The binder, a nanobody, covers a mostly helical surface on a CRM domain-containing protein from Spirochaetaceae. Two helical stretches and their adjoining loops present a patch of nonpolar side chains, bordered by lysine, arginine and glutamate.

Target sequence: MNNTMAEELNSGARKFLSAKASLIKPVVMLGKEGATPQLIKALEEALRAHELVKLRFVDYKEDRKTIAAELARGVDARLVRIIGNVAVYYRPHEEPEKRRYTLPE

Starting nanobody: EVQLLESGGGEVQPGGSLRLSCAASGFTFSSYIMSWYRQAPGKQREWVSTITRDSVPFYAESVKGRFTISRDNAKNTLYLQMSSLRAEDTAVYYCAAQDTSLPLDDNEEYWGQGTLVTVKP

A model of the two together, with the target as the first chain:
Amino acid sequence: MNNTMAEELNSGARKFLSAKASLIKPVVMLGKEGATPQLIKALEEALRAHELVKLRFVDYKEDRKTIAAELARGVDARLVRIIGNVAVYYRPHEEPEKRRYTLPE
Amino acid sequence: EVQLLESGGGEVQPGGSLRLSCAASGFTFSSYIMSWYRQAPGKQREWVSTITRDSVPFYAESVKGRFTISRDNAKNTLYLQMSSLRAEDTAVYYCAAQDTSLPLDDNEEYWGQGTLVTVKP
């Protein structure tokens, strides 16, 4: 659903980003309040700062696949994968020279 | 000057429907996430629904399936279609706008004055 000319992540990119994500901690928590404006703002800020972000489902675990996909669209990020109750998001900096990650071919 | 003007509130019977509108001016509407909140007498203000810039909606559990949020960026207007209304939905409903691209501690947000919804037998 991206209209920004960004391409889908290929399997190599997903594997690369998954490996990098194993080294970071979740910094956004989705609790019983749900996907409030405060949660969305926190996810946006984390993506702007780090590009690769883990979000932990503290609640809504049965709906996590649906909510994770909706959040990805809402913040214009790619959902790399869901591991247990953690969703991994990737949103590269718009300027290529400022990107933290160089994705493989 | 930023303005958010809610309308469409009123009295309805349980099970009834209302459509709330929020007309926005004085800022770039399409660049903001838009939300509805409500406050019942004696209660804290609670979040109801949010819609992102790209029209991805989110709902509080208490209203999911009954309320539908939407936006028209060409008309700078936010909507809340409420159906299957219950007594506990009685509240003043507020429109809010937030720019999520700003840092968490730089919380520029705008609020309307509210519109009253009363659900009575």

All structures and effects described here come from computation, and none from experiment. Residues are numbered sequentially along each chain, without an antibody numbering scheme. Each variant is made from, and compared with, the best design so far, called the template.

## Variant 1: P103Y

P103 in CDR3, whose backbone hydrogen-bonds to target K41, becomes tyrosine. The substitution is expected to hurt badly. The variant cannot be placed reliably on the target, so its contacts are unknown. Proline may hold the loop in a useful shape, or the tyrosine ring may simply not fit. The template keeps P103.

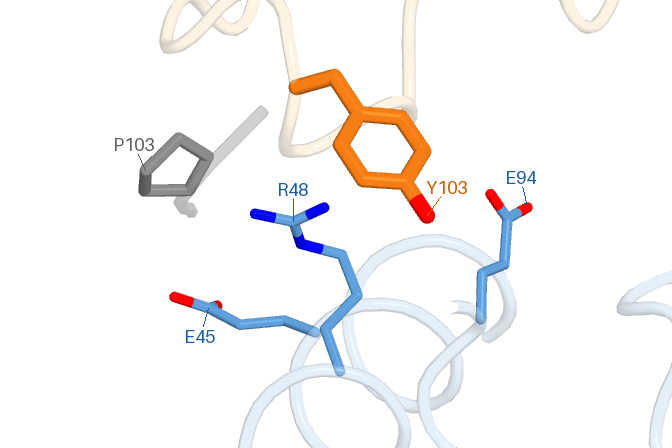
P103Y is overlaid on the template's pose near target E45, R48 and E94, with the old side chain gray, the new one orange and target residues blue. Dashes in these pictures mark polar contacts in a single prediction; some don't hold up in repeat predictions, and the text doesn't count them.

## Variant 2: D54T

Threonine replaces D54, a CDR2 residue with no consistent target contact. This is expected to help a great deal, and the variant becomes the template.

T54 hydrogen-bonds to the backbone of target R73 and G74. Nearby, binder T52 gains a hydrogen bond to the G74 backbone and a contact with target I40. Less favorably, binder R53 approaches the like-charged target R91, and binder P103 loses its bond to target K41. The likely advantage is that a threonine hydroxyl can donate a hydrogen bond to exposed carbonyls at the end of a helix, which a charged aspartate cannot do.

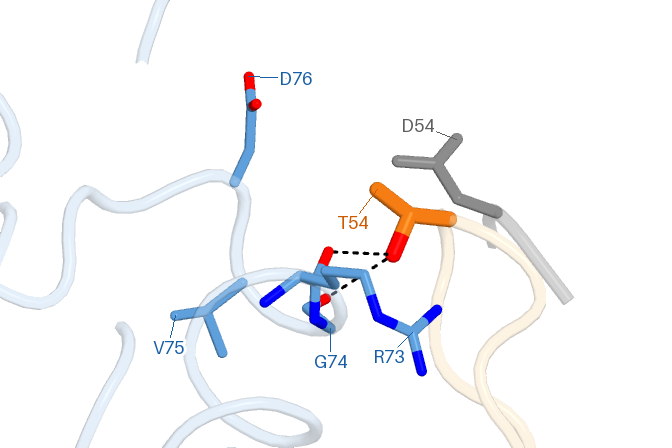
D54T is shown with target R73, G74, V75 and D76.

## Variant 3: Q98M

In CDR3, Q98 only grazes target P37, Q38 and K41. Changing it to methionine is expected to help, and M98 is carried forward. The new side chain rests against target P37 and K41, although binder D106 loses a backbone hydrogen bond to K41. A flexible, nonpolar side chain probably suits the proline ring and the hydrocarbon stem of the lysine better than an amide does.

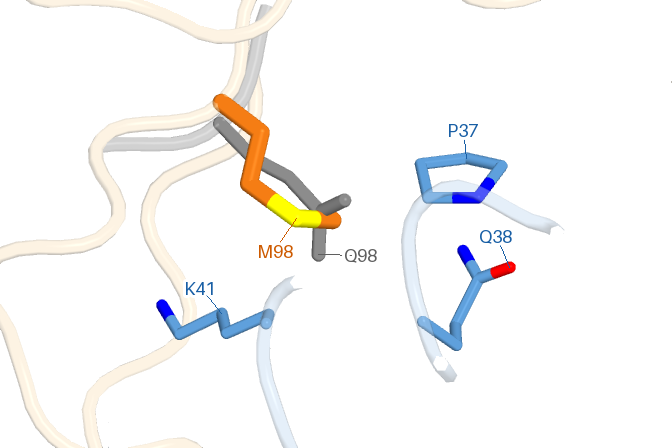
Q98M appears beside target P37, Q38 and K41.

## Variant 4: D106Y

CDR3 residue D106, which has no lasting target contact in this template, is exchanged for tyrosine. Little difference is expected, and the aspartate stays. The tyrosine only brushes target K41, so its ring probably buries too little surface to matter.

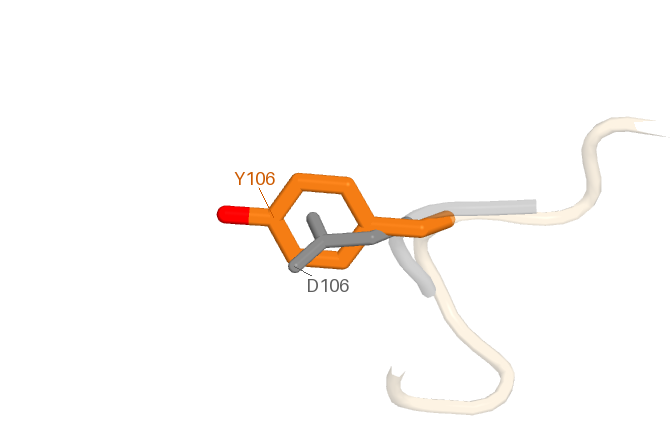
D106Y is shown with no target residue near enough to be drawn.

## Variant 5: R53K

R53 in CDR2 forms a salt bridge with target E44 and lies close to the positive target R91. Lysine in its place is expected neither to help nor to hurt, so R53 remains. K53 makes only marginal contact with E44, while binder P103 regains its backbone bond to target K41. Losing the salt bridge may be offset by relief from repulsion with R91.

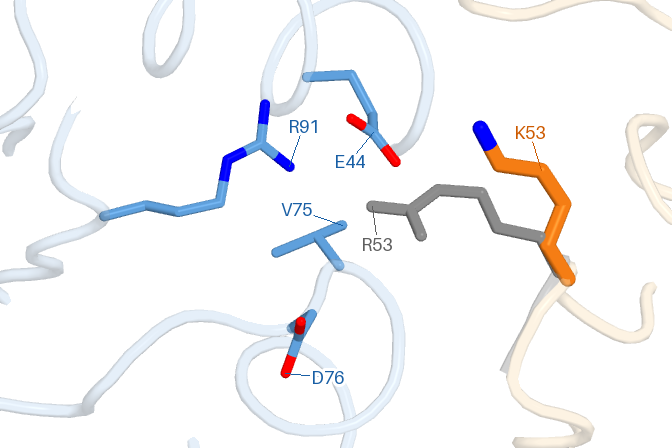
R53K is drawn with target E44, V75, D76 and R91.

## Variant 6: I33L

I33 in CDR1, which lies against target I40, becomes its isomer leucine. The change is expected to help, and L33 joins the template.

Leucine keeps the I40 contact and also reaches target P37. The backbones of binder P103 and D106 both regain hydrogen bonds to target K41, while binder framework residue Y37 loses one to target Q38. Leucine branches one carbon farther from the backbone than isoleucine, which probably puts the same nonpolar bulk where it fits this patch better.

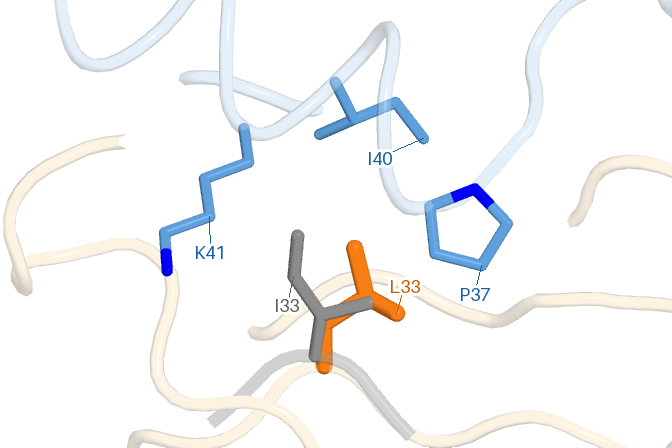
I33L is shown among target P37, I40 and K41.

## Variant 7: D106W

Tryptophan replaces D106, whose backbone now hydrogen-bonds to target K41. No real change is expected, and the substitution is not kept. W106 makes the same bond and adds no other contact. Because the bond comes from the main chain, it apparently survives a very different side chain.

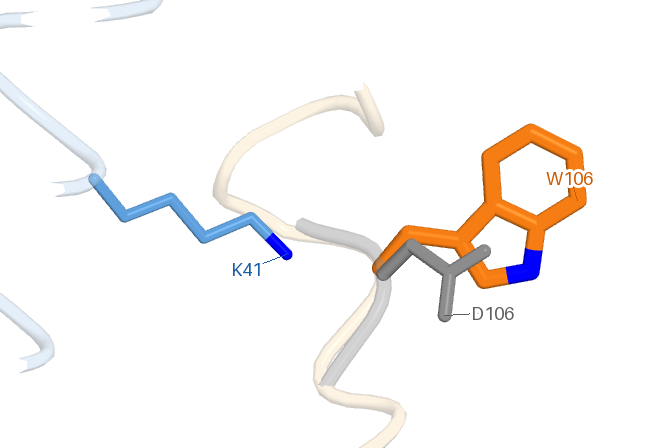
D106W appears next to target K41.

## Variant 8: D106Y

Tyrosine is tried at position 106 again, this time in the L33 template, where D106 has its backbone bond to target K41. The expected effect is neutral, leaving the template as it is. Y106 preserves that bond, which suggests that the aspartate's negative charge contributes little despite the nearby lysine.

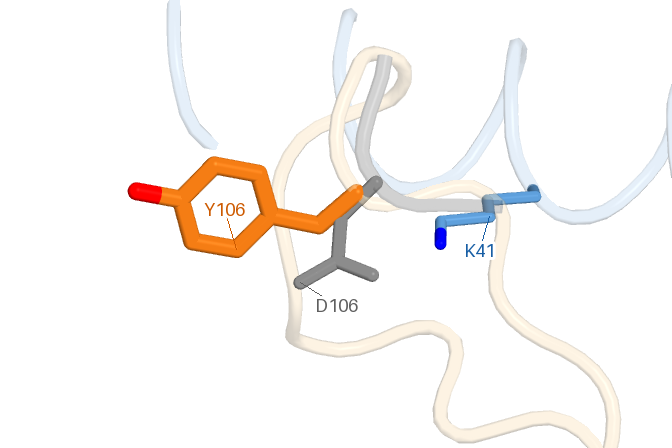
D106Y is drawn alongside target K41.

## Variant 9: L104P

L104 in CDR3 sits against target K41 and A42, and its backbone hydrogen-bonds to target E45. Proline here is expected to make little difference, and L104 is retained.

P104 leans on E45 but has none of leucine's former interactions, and it lacks a backbone NH to donate. Binder P103 also loses its bond to target K41. Elsewhere, binder Y37 bonds to target Q38 and binder T52 meets target I40, gains that may balance the losses.

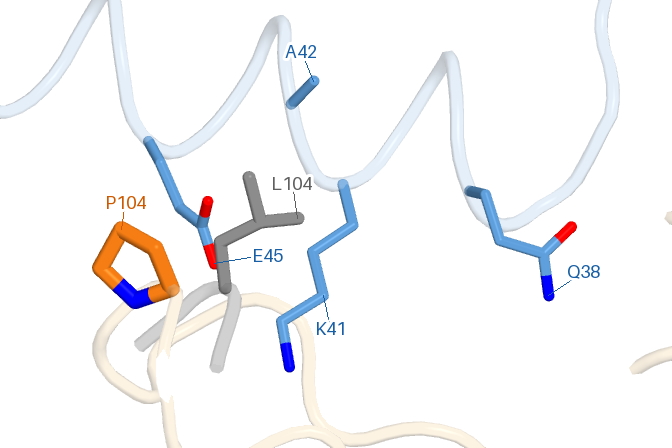
L104P is shown with target Q38, K41, A42 and E45.

## Variant 10: R53K

Lysine replaces R53 in the L33 template, where the arginine still pairs with target E44 and lies near target R91. Predicted binding stays about level, and arginine is kept. K53 again hardly reaches E44, this time with no gain elsewhere. That fits the idea that attraction and repulsion roughly cancel at this position.

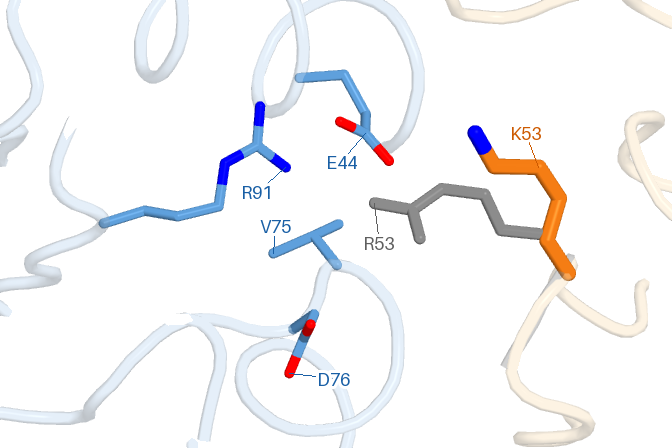
R53K appears with target E44, V75, D76 and R91 around it.

## Variant 11: D106Q

D106, bonded through its backbone to target K41, becomes the uncharged glutamine. This is expected neither to help nor to hurt, and it is not carried forward. Q106 has no persistent target contact, so even the backbone bond at this position seems dispensable.

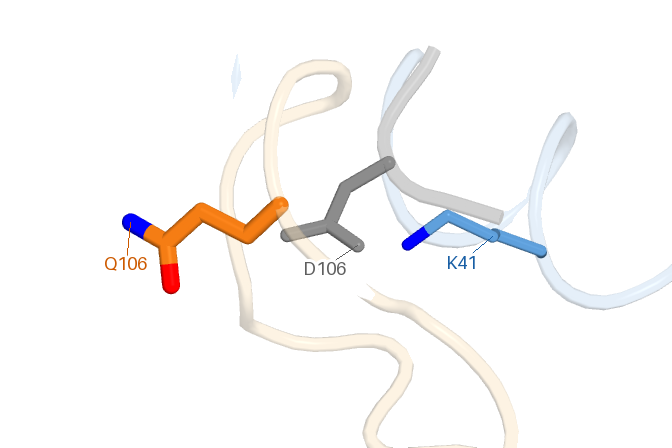
D106Q is shown near target K41.

## Variant 12: T52S

T52 in CDR2 touches target G74 and hydrogen-bonds to its backbone. Trimming it to serine is expected to have little effect, and the template keeps threonine. S52 preserves both interactions, which suggests that the hydroxyl does the work and the methyl group is optional.

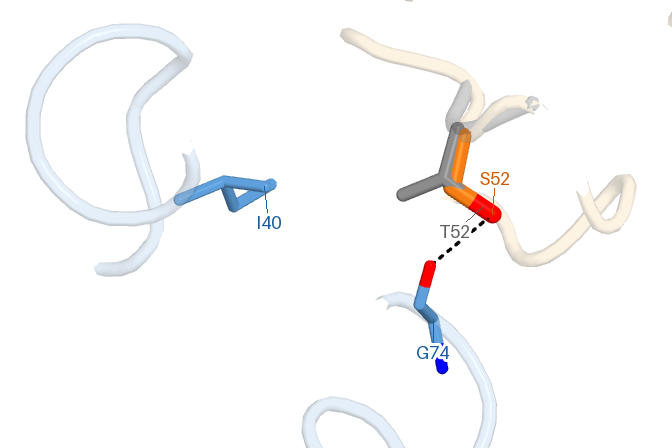
T52S is drawn with target I40 and G74.

## Variant 13: T54G

Glycine replaces T54, the CDR2 residue that hydrogen-bonds to the backbone of target R73 and G74. The substitution is expected to hurt, so T54 stays.

G54 makes no stable contact. Binder T52 also loses its bond to target G74, and binder R53 is no longer close to target R91. The T52 bond is absent with either aspartate or glycine at 54, so threonine probably both grips the helix end and steadies the neighboring part of CDR2.

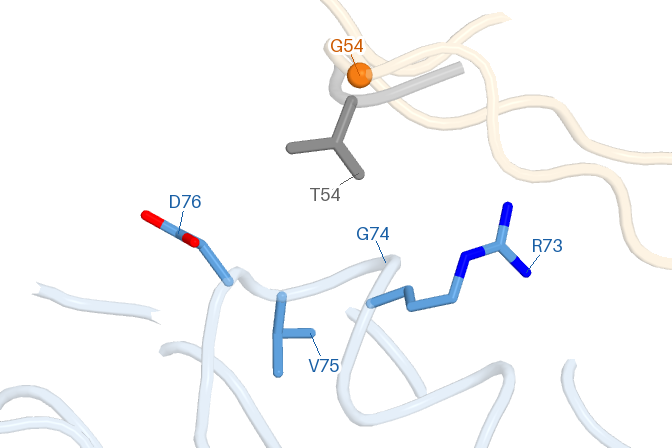
T54G appears beside target R73, G74, V75 and D76.

## Variant 14: M98D

M98 in CDR3, resting on target P37 and K41, is changed to aspartate. The variant is expected to do about as well as the template, which retains methionine.

D98 gives up P37 but stays against K41 and forms a salt bridge with it. Binder Y37 gains a hydrogen bond to target Q38, while binder T100, P103 and D106 lose their interactions with K41. The new charge pair plausibly makes up for the lost nonpolar contact and backbone bonds.

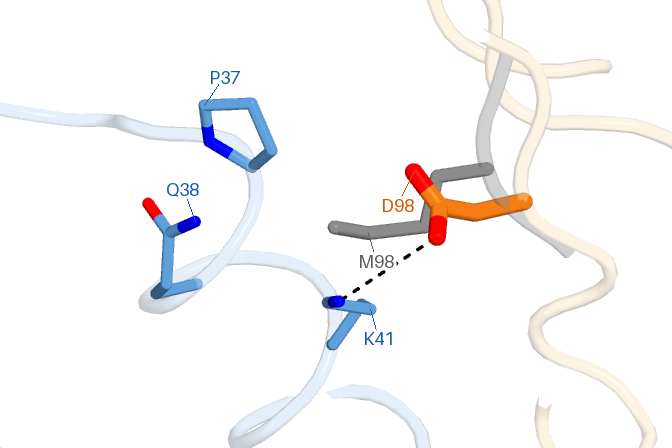
M98D is shown with target P37, Q38 and K41.

## Variant 15: L33W

L33 in CDR1, in contact with target P37 and I40, is enlarged to tryptophan. This is expected to hurt severely, and leucine is kept.

W33 touches target I40 and E44 instead, and the nanobody shifts on the target. Binder T50 loses its contact with target P37, binder T100 leaves target K41, and the backbone of binder S101 no longer bonds to target R48. The indole ring is probably too large for the space and displaces the other loops.

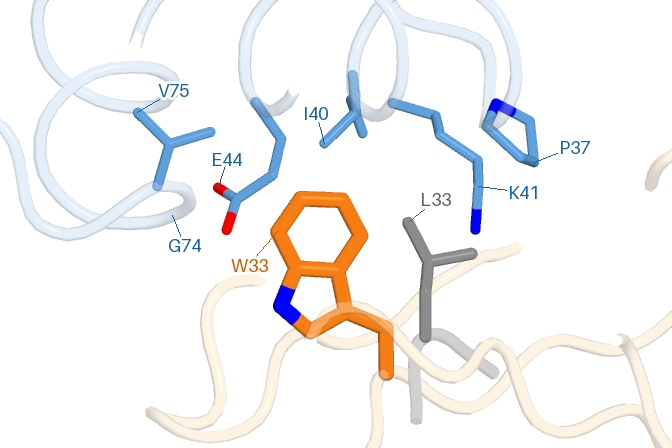
L33W is drawn among target P37, I40, K41, E44, G74 and V75.

## Variant 16: L33V

The smaller valine replaces L33, which spans target P37 and I40. It is expected to hurt greatly, so the template is unchanged.

V33 touches P37 but not I40. Binder W47 trades target P37 for G34, binder S35 meets P37, and binder T50 bonds to the backbone of target A35. In CDR2, T52 loses its bond to target G74, and R53 moves away from target R91. Valine seems too short to bridge the patch, and the rearranged contacts apparently do not compensate.

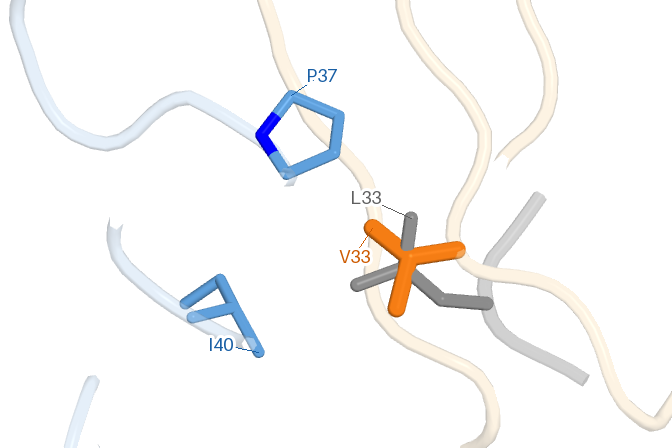
L33V appears with target P37 and I40.

## The resulting design

The best design overall carries I33L, D54T and Q98M. Together they are expected to help greatly relative to the start, and the interface is predicted with confidence.

Final nanobody: EVQLLESGGGEVQPGGSLRLSCAASGFTFSSYLMSWYRQAPGKQREWVSTITRTSVPFYAESVKGRFTISRDNAKNTLYLQMSSLRAEDTAVYYCAAMDTSLPLDDNEEYWGQGTLVTVKP

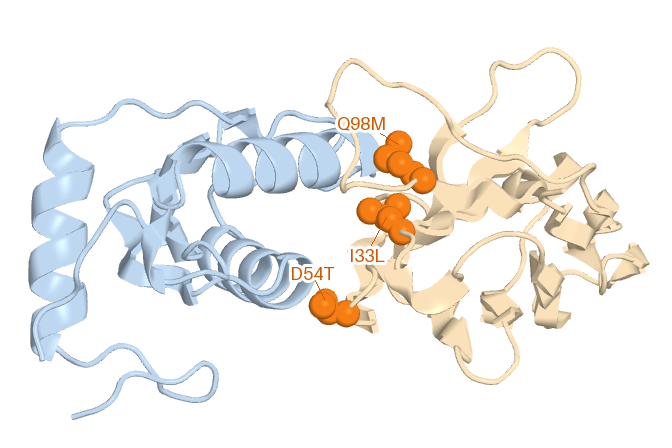
The whole final complex is shown with the target pale blue, the binder pale orange and the side chains that differ from the start as orange spheres.

## What this target wants from a binder

The predictions favor a closely fitted nonpolar surface over target P37 and I40. Leucine suits binder position 33 best among the residues tried, with isoleucine behind it. At binder position 98, methionine against target P37 and K41 is favored over glutamine, and an aspartate paired with K41 does about as well. Binder W47, T50, V56 and F58 supply the surrounding contacts, though no variant tests them.

At the helix end around target R73 and G74, the predictions favor small hydroxyl side chains: threonine at binder position 54, and threonine or serine at 52. CDR3 meets target K41, E45 and R48 largely through its backbone. Binder position 106 accepts varied side chains, 104 accepts proline and 53 accepts lysine, all without predicted gain.

The choices to avoid in the binder are tryptophan or valine at 33, aspartate or glycine at 54, and tyrosine in place of P103.